# Antibody variants against the organic hydroperoxide resistance transcriptional regulator

A glutamate, flanked in sequence by an arginine and a lysine, sat on a helix in the site we will be looking at. It belonged to our target, the organic hydroperoxide resistance transcriptional regulator from Pseudomonadota, and facing it was an antibody Fv. None of these antibodies was made or assayed, so every structure and binding effect is a prediction.

The target sequence was: MKLDNFLCFAIYSANHAFTRVYKPLLDELDLTYPQYLVMVALWEKDDQTVGSLGEKLFLESSTLTPMLKRLEAMGYILRTRDKADERQVRVRLTETGRALREKASRVPIGIADATGMEPAEVARLKREIAALRASLLR

The starting antibody was: VH: QVQLVQSGAEVKKPGASVKVSCKGSGYTFTSYAIHWVRQAPGQRLEWIGEIYADDGYTRYNQKFKGRVTLTVDISASTAYMELSSLRSEDTAVYYCARGVNGPYAFGIWGQGTLVTVSS VL: DVVMTQSPLSLPVTPGEPASISCRSSQSFLDWFGDDNLNWYLQKPGQSPQLLIYGVSNRLSGVPDRFSGSGSGTDFTLKISRVEAEDVGVYYCMQLLSSTLTFGQGTKVEIK

This is the structural model for those sequences.
Amino acid sequence: MKLDNFLCFAIYSANHAFTRVYKPLLDELDLTYPQYLVMVALWEKDDQTVGSLGEKLFLESSTLTPMLKRLEAMGYILRTRDKADERQVRVRLTETGRALREKASRVPIGIADATGMEPAEVARLKREIAALRASLLR
Amino acid sequence: QVQLVQSGAEVKKPGASVKVSCKGSGYTFTSYAIHWVRQAPGQRLEWIGEIYADDGYTRYNQKFKGRVTLTVDISASTAYMELSSLRSEDTAVYYCARGVNGPYAFGIWGQGTLVTVSS
Amino acid sequence: DVVMTQSPLSLPVTPGEPASISCRSSQSFLDWFGDDNLNWYLQKPGQSPQLLIYGVSNRLSGVPDRFSGSGSGTDFTLKISRVEAEDVGVYYCMQLLSSTLTFGQGTKVEIK
């Protein structure tokens, strides 16, 4: 039994390598990787419920709420109760949070440089990993 | 009322340098990048580069690297573009621009600065 | 070699009729984030460019409903459902290609 044969270890070690590449890029933004993902989800679609964000990020509300409180304290988002359903919390970008998106454009450039993969290879790998994730979450 | 106001037209000789200013108002200057774009007569728009006001981070179109320098003066809410070793083909209108709804969505433009390079 | 190509370069139209402008990139921009940063600008005579569409299909606030954007990969289209006199000018597409923002050649729309 060899670690190099383990698919799960290949994914685990690749994730660690991404963490090393992301860290200096995200330090310029003062964001952790999970906080960065929250911001990306909001830049794609502003004004979402905490539940919607959790579904998109594969995170429970209990994990997500501390991240959102921190992002609000940093001035990037606002959390308010949903007028239509007071059980839900809506998350919106501030002007400072919207503006951060332009500064964050440094991140995809740095990641693309580090991998050296062709766009078609990236797209194929993303599809295969997403299919595996869907199978594991059944 | 978010505005970008640029310095006036310039006439330069080949080999000289030009420095164009772009003053931002009506928004938090340090929250956005300023992009520079030029347009030679009858030609397409051409991106020159960008600068972030808060930390001075720059990125340049490789075509201009070595000849262009972007700077900011935060206290004056002003960005500058300096282009050196001017040639006749650098004759163009130079614009500054800012994003509004995401990366590279330039919803705010300066009025343009004509730079003419002739002997 | 990164190029954005527009067609047609000149588009005379009759007011009230539809118009369609094509924009093609020399390579697909399929990065890690699948960015849809293809934007459309209109430059009216004597004016600075103005943003119409960002992220392929999103109309900027205040842009009339007659403008719509579509496309993916390397092929993108701007449509004007019914051209009005105020729509004359040069239309440019723009996208981030290989870390450089690249504009198309422009399409001059004018009333015939």
């Amino acid at each position: 039994m060899k670690l190099d044969n383990f698919l799960c270890f290949a994914i685990y070690s690749a994730n660690h390598a991404f963490t090393r590449v992301y860290k200096p890029l995200l330090d310029e933004l003062d964001l952790t990787y999970p906080q960065y993902l929250v911001m990306v989800a909001l830049w794609e679609k502003d004004d979402q419920t905490v539940g919607s964000l959790g579904e998109k990020l594969f995170l429970e509300s209990s994990t997500l709420t501390p991240m959102l409180k921190r992002l609000e304290a940093m001035g990037y988002i606002l959390r308010t109760r949903d007028k239509a359903d007071e059980r839900q919390v809506r998350v919106r970008l501030t002007e400072t949070g919207r503006a951060l998106r332009e500064k964050a454009s440094r991140v995809p450039i740095g990641i693309a440089d580090a991998t050296g993969m062709e766009p078609a290879e990236v797209a194929r790998l993303k599809r295969e990993i997403a299919a595996l994730r869907a199978s594991l979450l059944r | 009322q978010v505005q970008l106001v640029q310095s006036g037209a310039e006439v330069k000789k080949p080999g000289a340098s030009v420095k164009v200013s772009c003053k931002g108002s009506g928004y938090t200057f340090t929250s956005y990048a300023i992009h520079w774009v030029r347009q030679a007569p009858g030609q397409r728009l051409e991106w020159i580069g960008e600068i972030y006001a808060d930390d001075g981070y720059t990125r340049y179109n490789q075509k201009f690297k070595g000849r262009v320098t972007l700077t900011v003066d935060i206290s004056a809410s002003t960005a500058y573009m300096e282009l050196s070793s001017l040639r006749s083909e650098d004759t163009a209108v130079y614009y500054c621009a800012r994003g509004v709804n995401g990366p590279y969505a330039f919803g705010i433009w300066g009025q343009g600065t004509l730079v003419t390079v002739s002997s | 070699d990164v190029v954005m190509t527009q067609s047609p370069l000149s588009l005379p139209v009759t007011p009230g009729e539809p118009a369609s402008i094509s924009c093609r990139s020399s390579q697909s921009f399929l990065d890690w984030f699948g960015d849809d940063n293809l934007n459309w600008y209109l430059q009216k005579p004597g004016q600075s460019p103005q943003l119409l569409i960002y992220g392929v299909s999103n109309r900027l606030s205040g842009v009339p409903d007659r403008f719509s954007g579509s496309g993916s990969g390397t092929d993108f289209t701007l449509k004007i459902s019914r051209v009005e006199a105020e729509d004359v000018g040069v239309y440019y597409c723009m996208q981030l290609l290989s870390s450089t923002l690249t504009f198309g050649q422009g399409t001059k729309v004018e009333i015939k």

I will mark antibody residues HC or LC, for heavy or light chain, and number each chain sequentially, without an antibody numbering scheme. At the start, the HC loops lay along target E95 to I109, a stretch that includes our glutamate, E102. The first LC loop covered a more hydrophobic patch that included target P108, I111, M117 and V122. Each variant added one mutation to the best design so far, which I will call the template.

1. LC S99E, in CDR-L3, was predicted to be severely damaging. The serine had only grazed target I109, and with glutamate the antibody could not be placed reliably. A larger, charged group may have been a poor neighbour for that hydrophobic side chain.

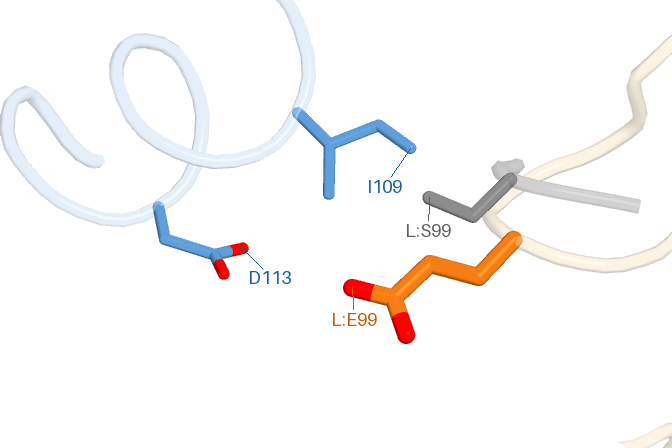
LC S99E is shown near target I109 and D113, with the old side chain gray, the new one orange and target residues blue. These views use one predicted model apiece and draw its polar contacts as dashes; a bond that most other predictions lack is treated as absent in the text.

2. HC F106D, in CDR-H3, came out as damaging in the prediction. The phenylalanine had no consistent target contact, so the contacts do not explain why the pose became uncertain. An aromatic residue at the base of this loop often packs between the antibody domains, which aspartate might have disturbed.

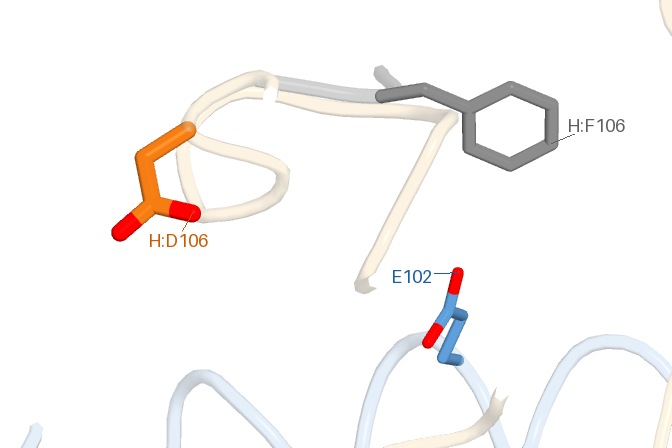
HC F106D is shown near target E102, with the variant laid onto the template's pose.

3. In the same loop, HC Y104N was predicted to be damaging. The tyrosine had made only glancing contact with target S105, yet asparagine left no dependable binding mode. Perhaps the ring helped to shape the loop.

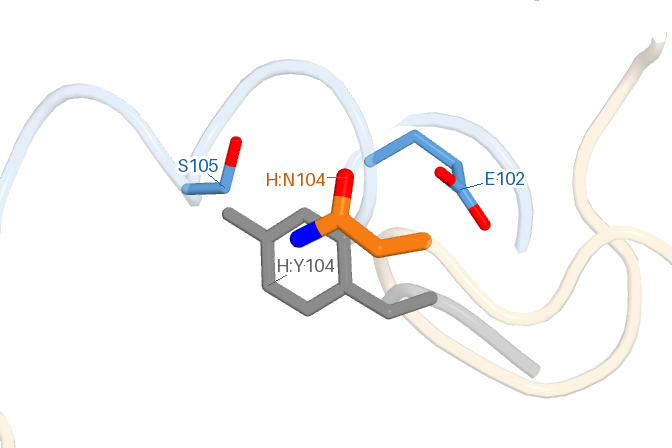
HC Y104N appears beside target E102 and S105.

4. For LC S28D, in CDR-L1, the predicted effect was strongly damaging. The serine lay at the rim, scarcely reaching target P119, and the variant's position on the target was unresolved. So faint a contact does not account for so large a loss.

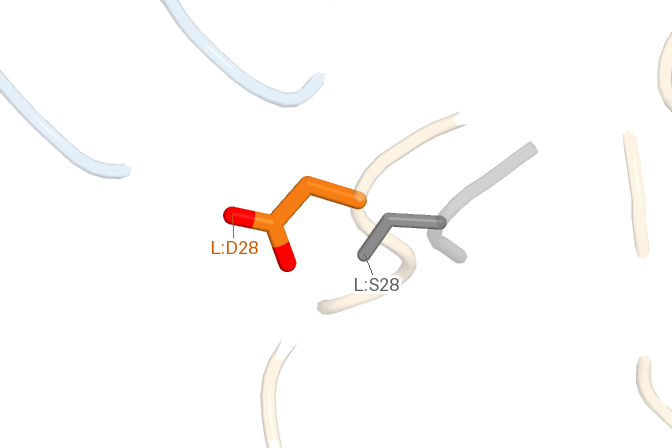
LC S28D is shown with no target residue close enough to draw.

5. HC D55E, in CDR-H2, was predicted to be highly damaging. The aspartate had formed salt bridges with target K103 and R106. Glutamate kept the charge and added just one methylene, but gave no convincing complex, suggesting that the carboxylate's exact position mattered.

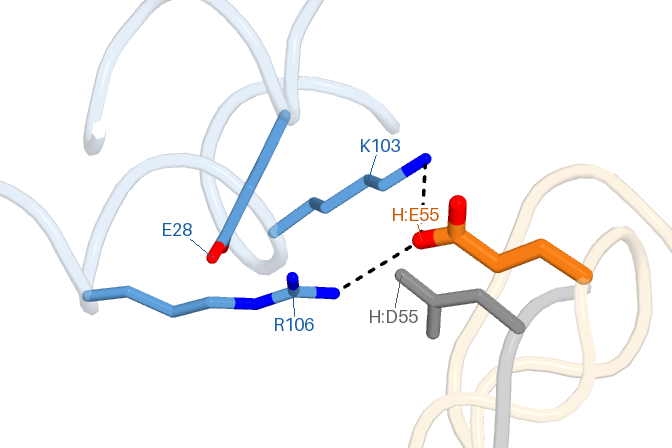
HC D55E is drawn with target E28, K103 and R106.

6. HC Y52W, also in CDR-H2, was computed to be damaging. The tyrosine had rested against target E102 and K103 and hydrogen-bonded to the E102 backbone. With tryptophan the pose was in doubt, possibly because the double ring was too bulky to sit against the helix.

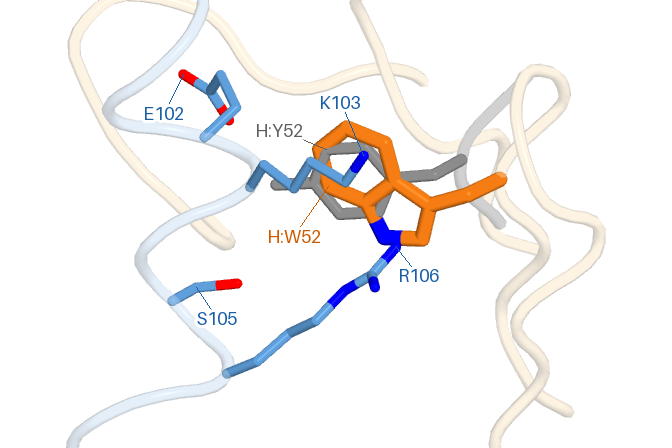
HC Y52W faces target E102, K103, S105 and R106.

7. HC H35R, in CDR-H1, was predicted to be tolerated, ranking about level with the template. Histidine had just brushed target E102, whereas arginine formed a salt bridge with it, and HC Y52 gained packing against target R106. The cost of burying charges may have offset these gains. The template kept its histidine.

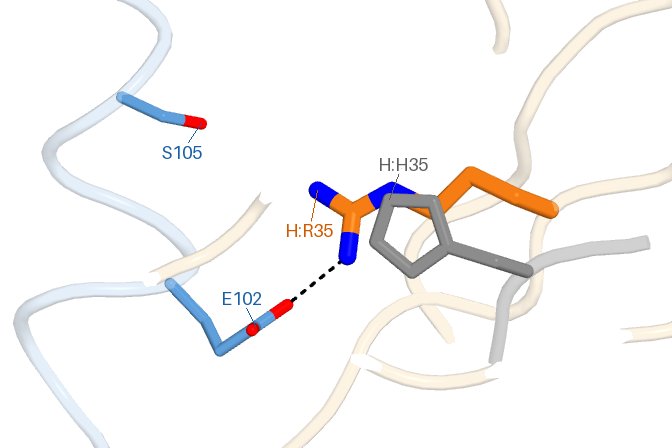
HC H35R is seen with target E102 and S105.

8. LC W32S, in CDR-L1, had a severely damaging predicted effect. The tryptophan had nestled among target F18, I111, A112, T115, M117 and V122. Serine could cover little of that largely nonpolar surface, which probably explains why no credible pose remained.

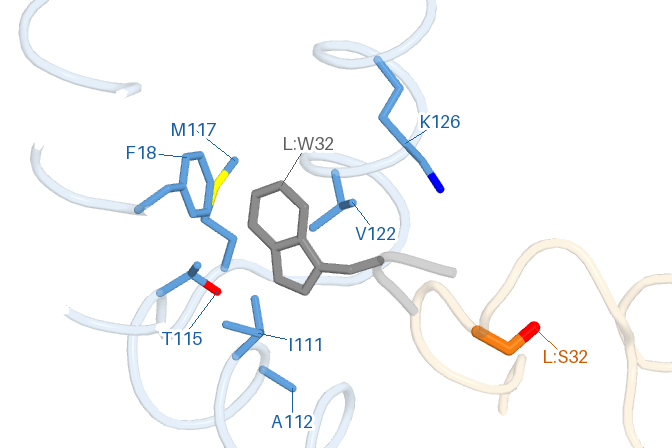
LC W32S is laid onto the template's pose among target F18, I111, A112, T115, M117, V122 and K126.

9. Back in CDR-H1, HC H35N was predicted to be very damaging. In place of histidine's light touch on target E102, there was no trustworthy interface to inspect. Since arginine had been tolerated, the short, neutral asparagine may have lacked the reach or charge to engage the glutamate.

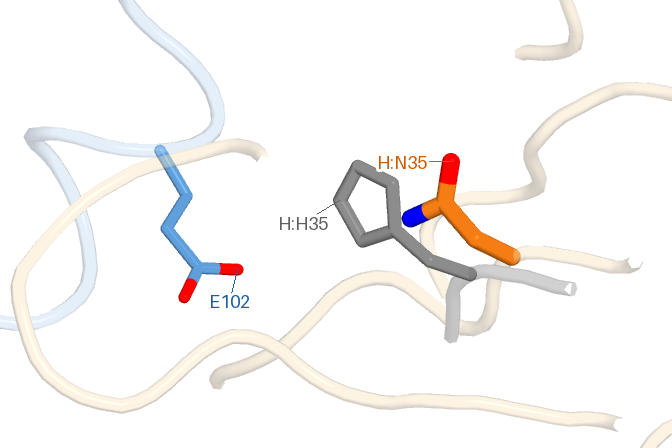
HC H35N is shown opposite target E102.

10. The prediction for LC L30M, in CDR-L1, was strongly damaging. Leucine had leaned on target P119, while the methionine variant found no clear placement. Both are hydrophobic, so leucine's branched shape may have been what supported the contact or the loop.

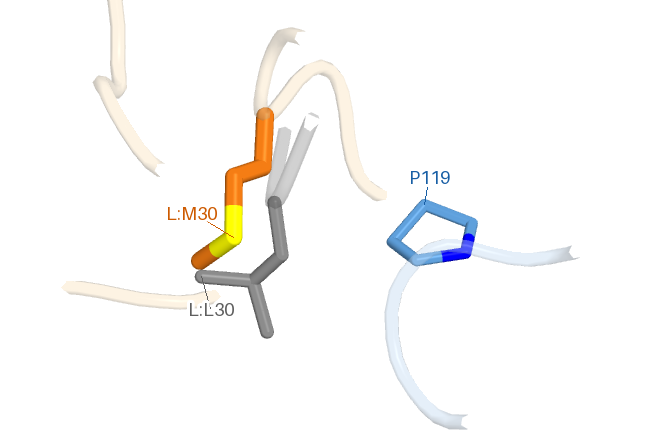
LC L30M appears next to target P119.

11. HC R59E, a charge reversal in CDR-H2, was predicted to be highly damaging. Arginine had lain against target I109, and glutamate left the complex poorly defined. No salt bridge to the target had been at stake, so the cause may have been a shorter side chain bringing its charge near a nonpolar surface.

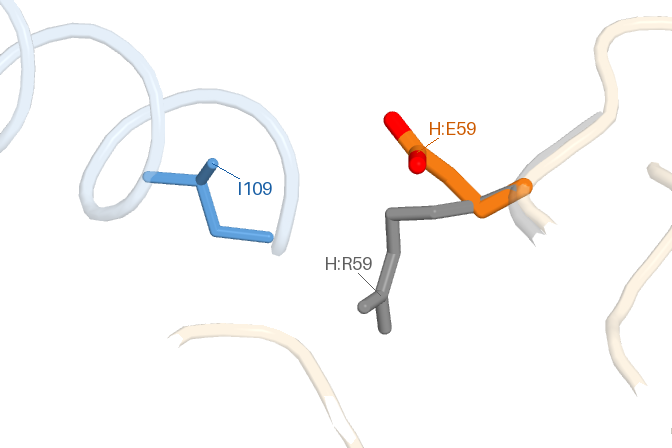
HC R59E is shown by target I109, with the variant laid onto the template's pose.

12. HC D55I, in CDR-H2, was modelled as severely damaging. Isoleucine could not replace the salt bridges to target K103 and R106, and no reliable pose emerged. Taken with the glutamate variant, this suggested a need for both negative charge and aspartate's short reach.

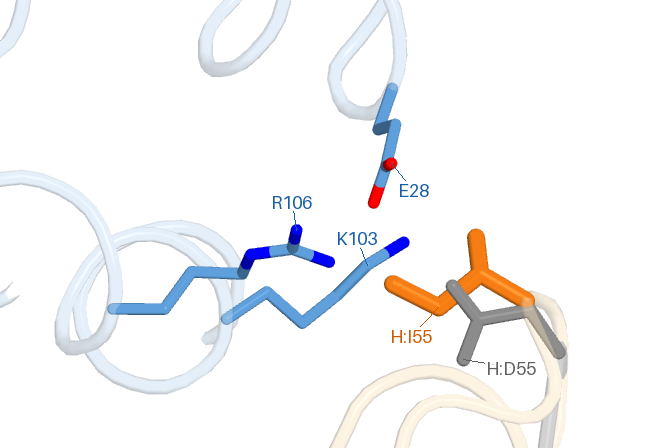
HC D55I is drawn with target E28, K103 and R106.

13. HC Y52F, in CDR-H2, was predicted to be advantageous, and this variant became the template. Removing the hydroxyl gave up the hydrogen bond to the backbone of target E102, but the ring still met E102 and K103 and now reached R106. Given the tryptophan result, a single nonpolar ring seemed best suited to the aliphatic stems of these charged residues.

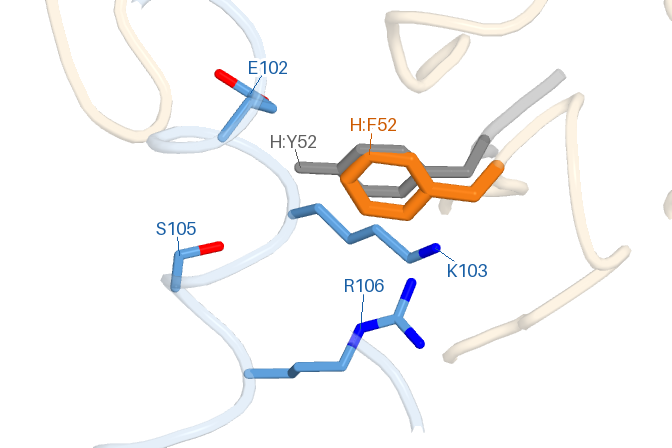
HC Y52F faces target E102, K103, S105 and R106.

14. Added to that template, HC S31L in CDR-H1 was advantageous in the prediction and was carried forward. Serine had hardly reached target A99, whereas leucine packed against E95, T96 and A99. A hydrogen bond that HC Y104 made to target S105 in the template was lost, but the broader packing apparently outweighed it.

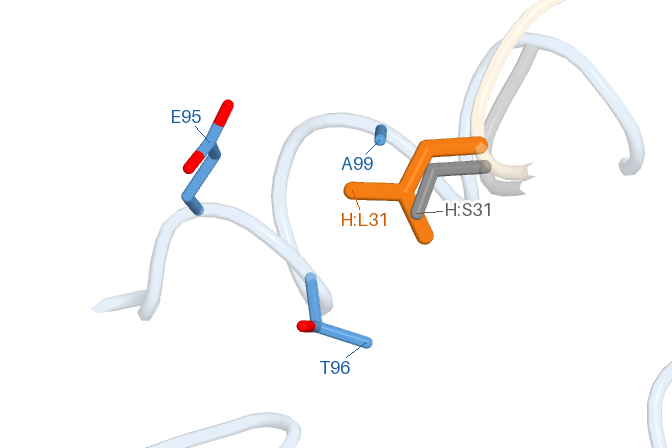
HC S31L is seen with target E95, T96 and A99.

15. LC D31A, in CDR-L1, was predicted to be advantageous and joined the template. Aspartate had held no stable contact, while alanine sat against target P119 and hydrogen-bonded through its backbone to K126. Elsewhere, HC H35 and the HC Y104 backbone gained hydrogen bonds to target E102, and LC W32 regained packing against M117. In exchange, HC L31 lost its packing with target A99, HC F52 with R106, and HC P103 with S105. Removing a charge beside the hydrophobic patch may have let the whole antibody settle differently.

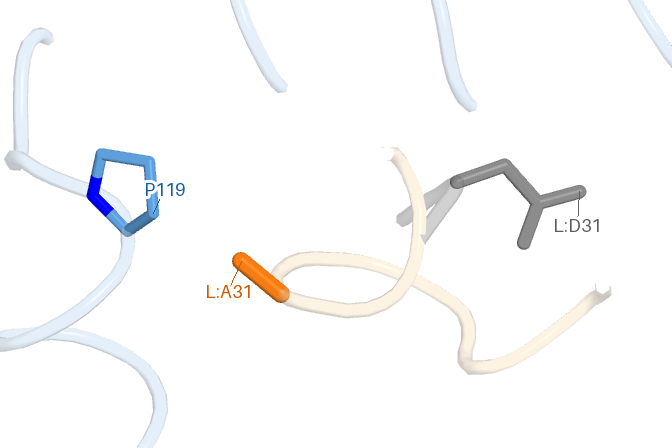
LC D31A is shown by target P119, with the old binder laid onto the new pose.

16. HC P103D, in CDR-H3, was predicted to be damaging and was not kept. Proline had packed against target R101, whereas aspartate merely skimmed E102. HC G102 gained a backbone-to-backbone hydrogen bond with target E102, but the HC Y104 backbone lost its bond to that residue. Losing proline's packing and rigidity, and bringing two acids together, could each have contributed.

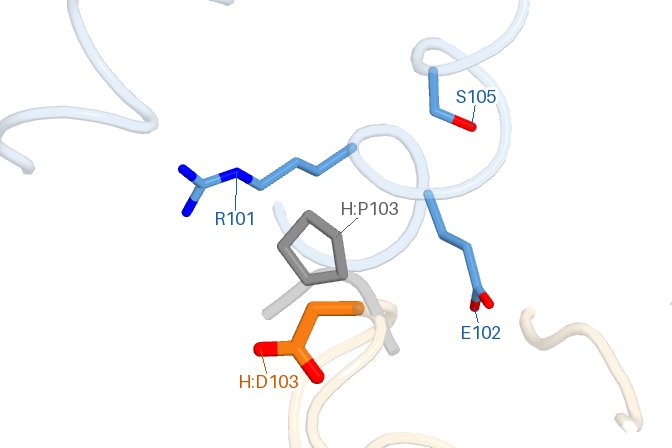
HC P103D appears with target R101, E102 and S105.

The best design overall therefore carried HC S31L, HC Y52F and LC D31A. Its predicted binding ranked far above that of the starting antibody, although its modelled interface was only moderately certain.

Its sequence was: VH: QVQLVQSGAEVKKPGASVKVSCKGSGYTFTLYAIHWVRQAPGQRLEWIGEIFADDGYTRYNQKFKGRVTLTVDISASTAYMELSSLRSEDTAVYYCARGVNGPYAFGIWGQGTLVTVSS VL: DVVMTQSPLSLPVTPGEPASISCRSSQSFLAWFGDDNLNWYLQKPGQSPQLLIYGVSNRLSGVPDRFSGSGSGTDFTLKISRVEAEDVGVYYCMQLLSSTLTFGQGTKVEIK

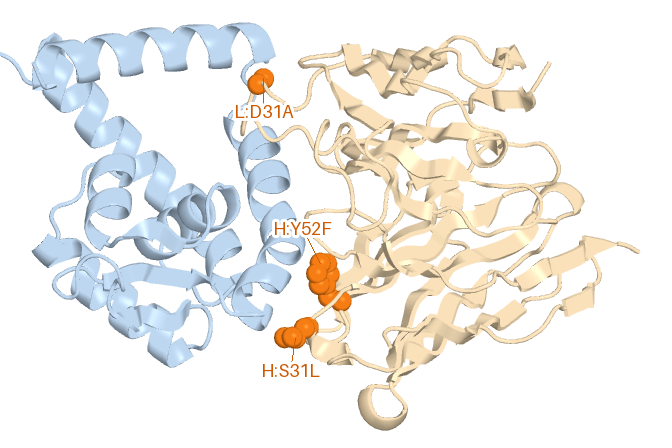
The whole final complex is shown with the target pale blue, the antibody pale orange and the side chains that differ from the start as orange spheres.

So what did this target want from a binder? Along the stretch from target E95 to I109, the predictions favored leucine at HC 31 against E95 and T96, phenylalanine at HC 52 against E102 and K103, and proline at HC 103 against R101. Target K103 and R106 called for aspartate at HC 55, with HC D54 also pairing with K103. Target E102 accepted histidine or arginine at HC 35, and HC Y104 met both E102 and S105. Against target I109, the favored residues were arginine at HC 59 and a small serine at LC 99. On the hydrophobic patch, the predictions favored a large aromatic, LC W32, with LC F33 alongside and a small, uncharged alanine at LC 31.

The predictions argued against new acids at LC 28, LC 99, HC 59, HC 103 and HC 106, against a bulkier ring at HC 52, and against short polar replacements for LC W32, HC H35 or HC Y104. They also urged caution with swaps that look conservative, since HC D55E and LC L30M were each predicted to cost a great deal.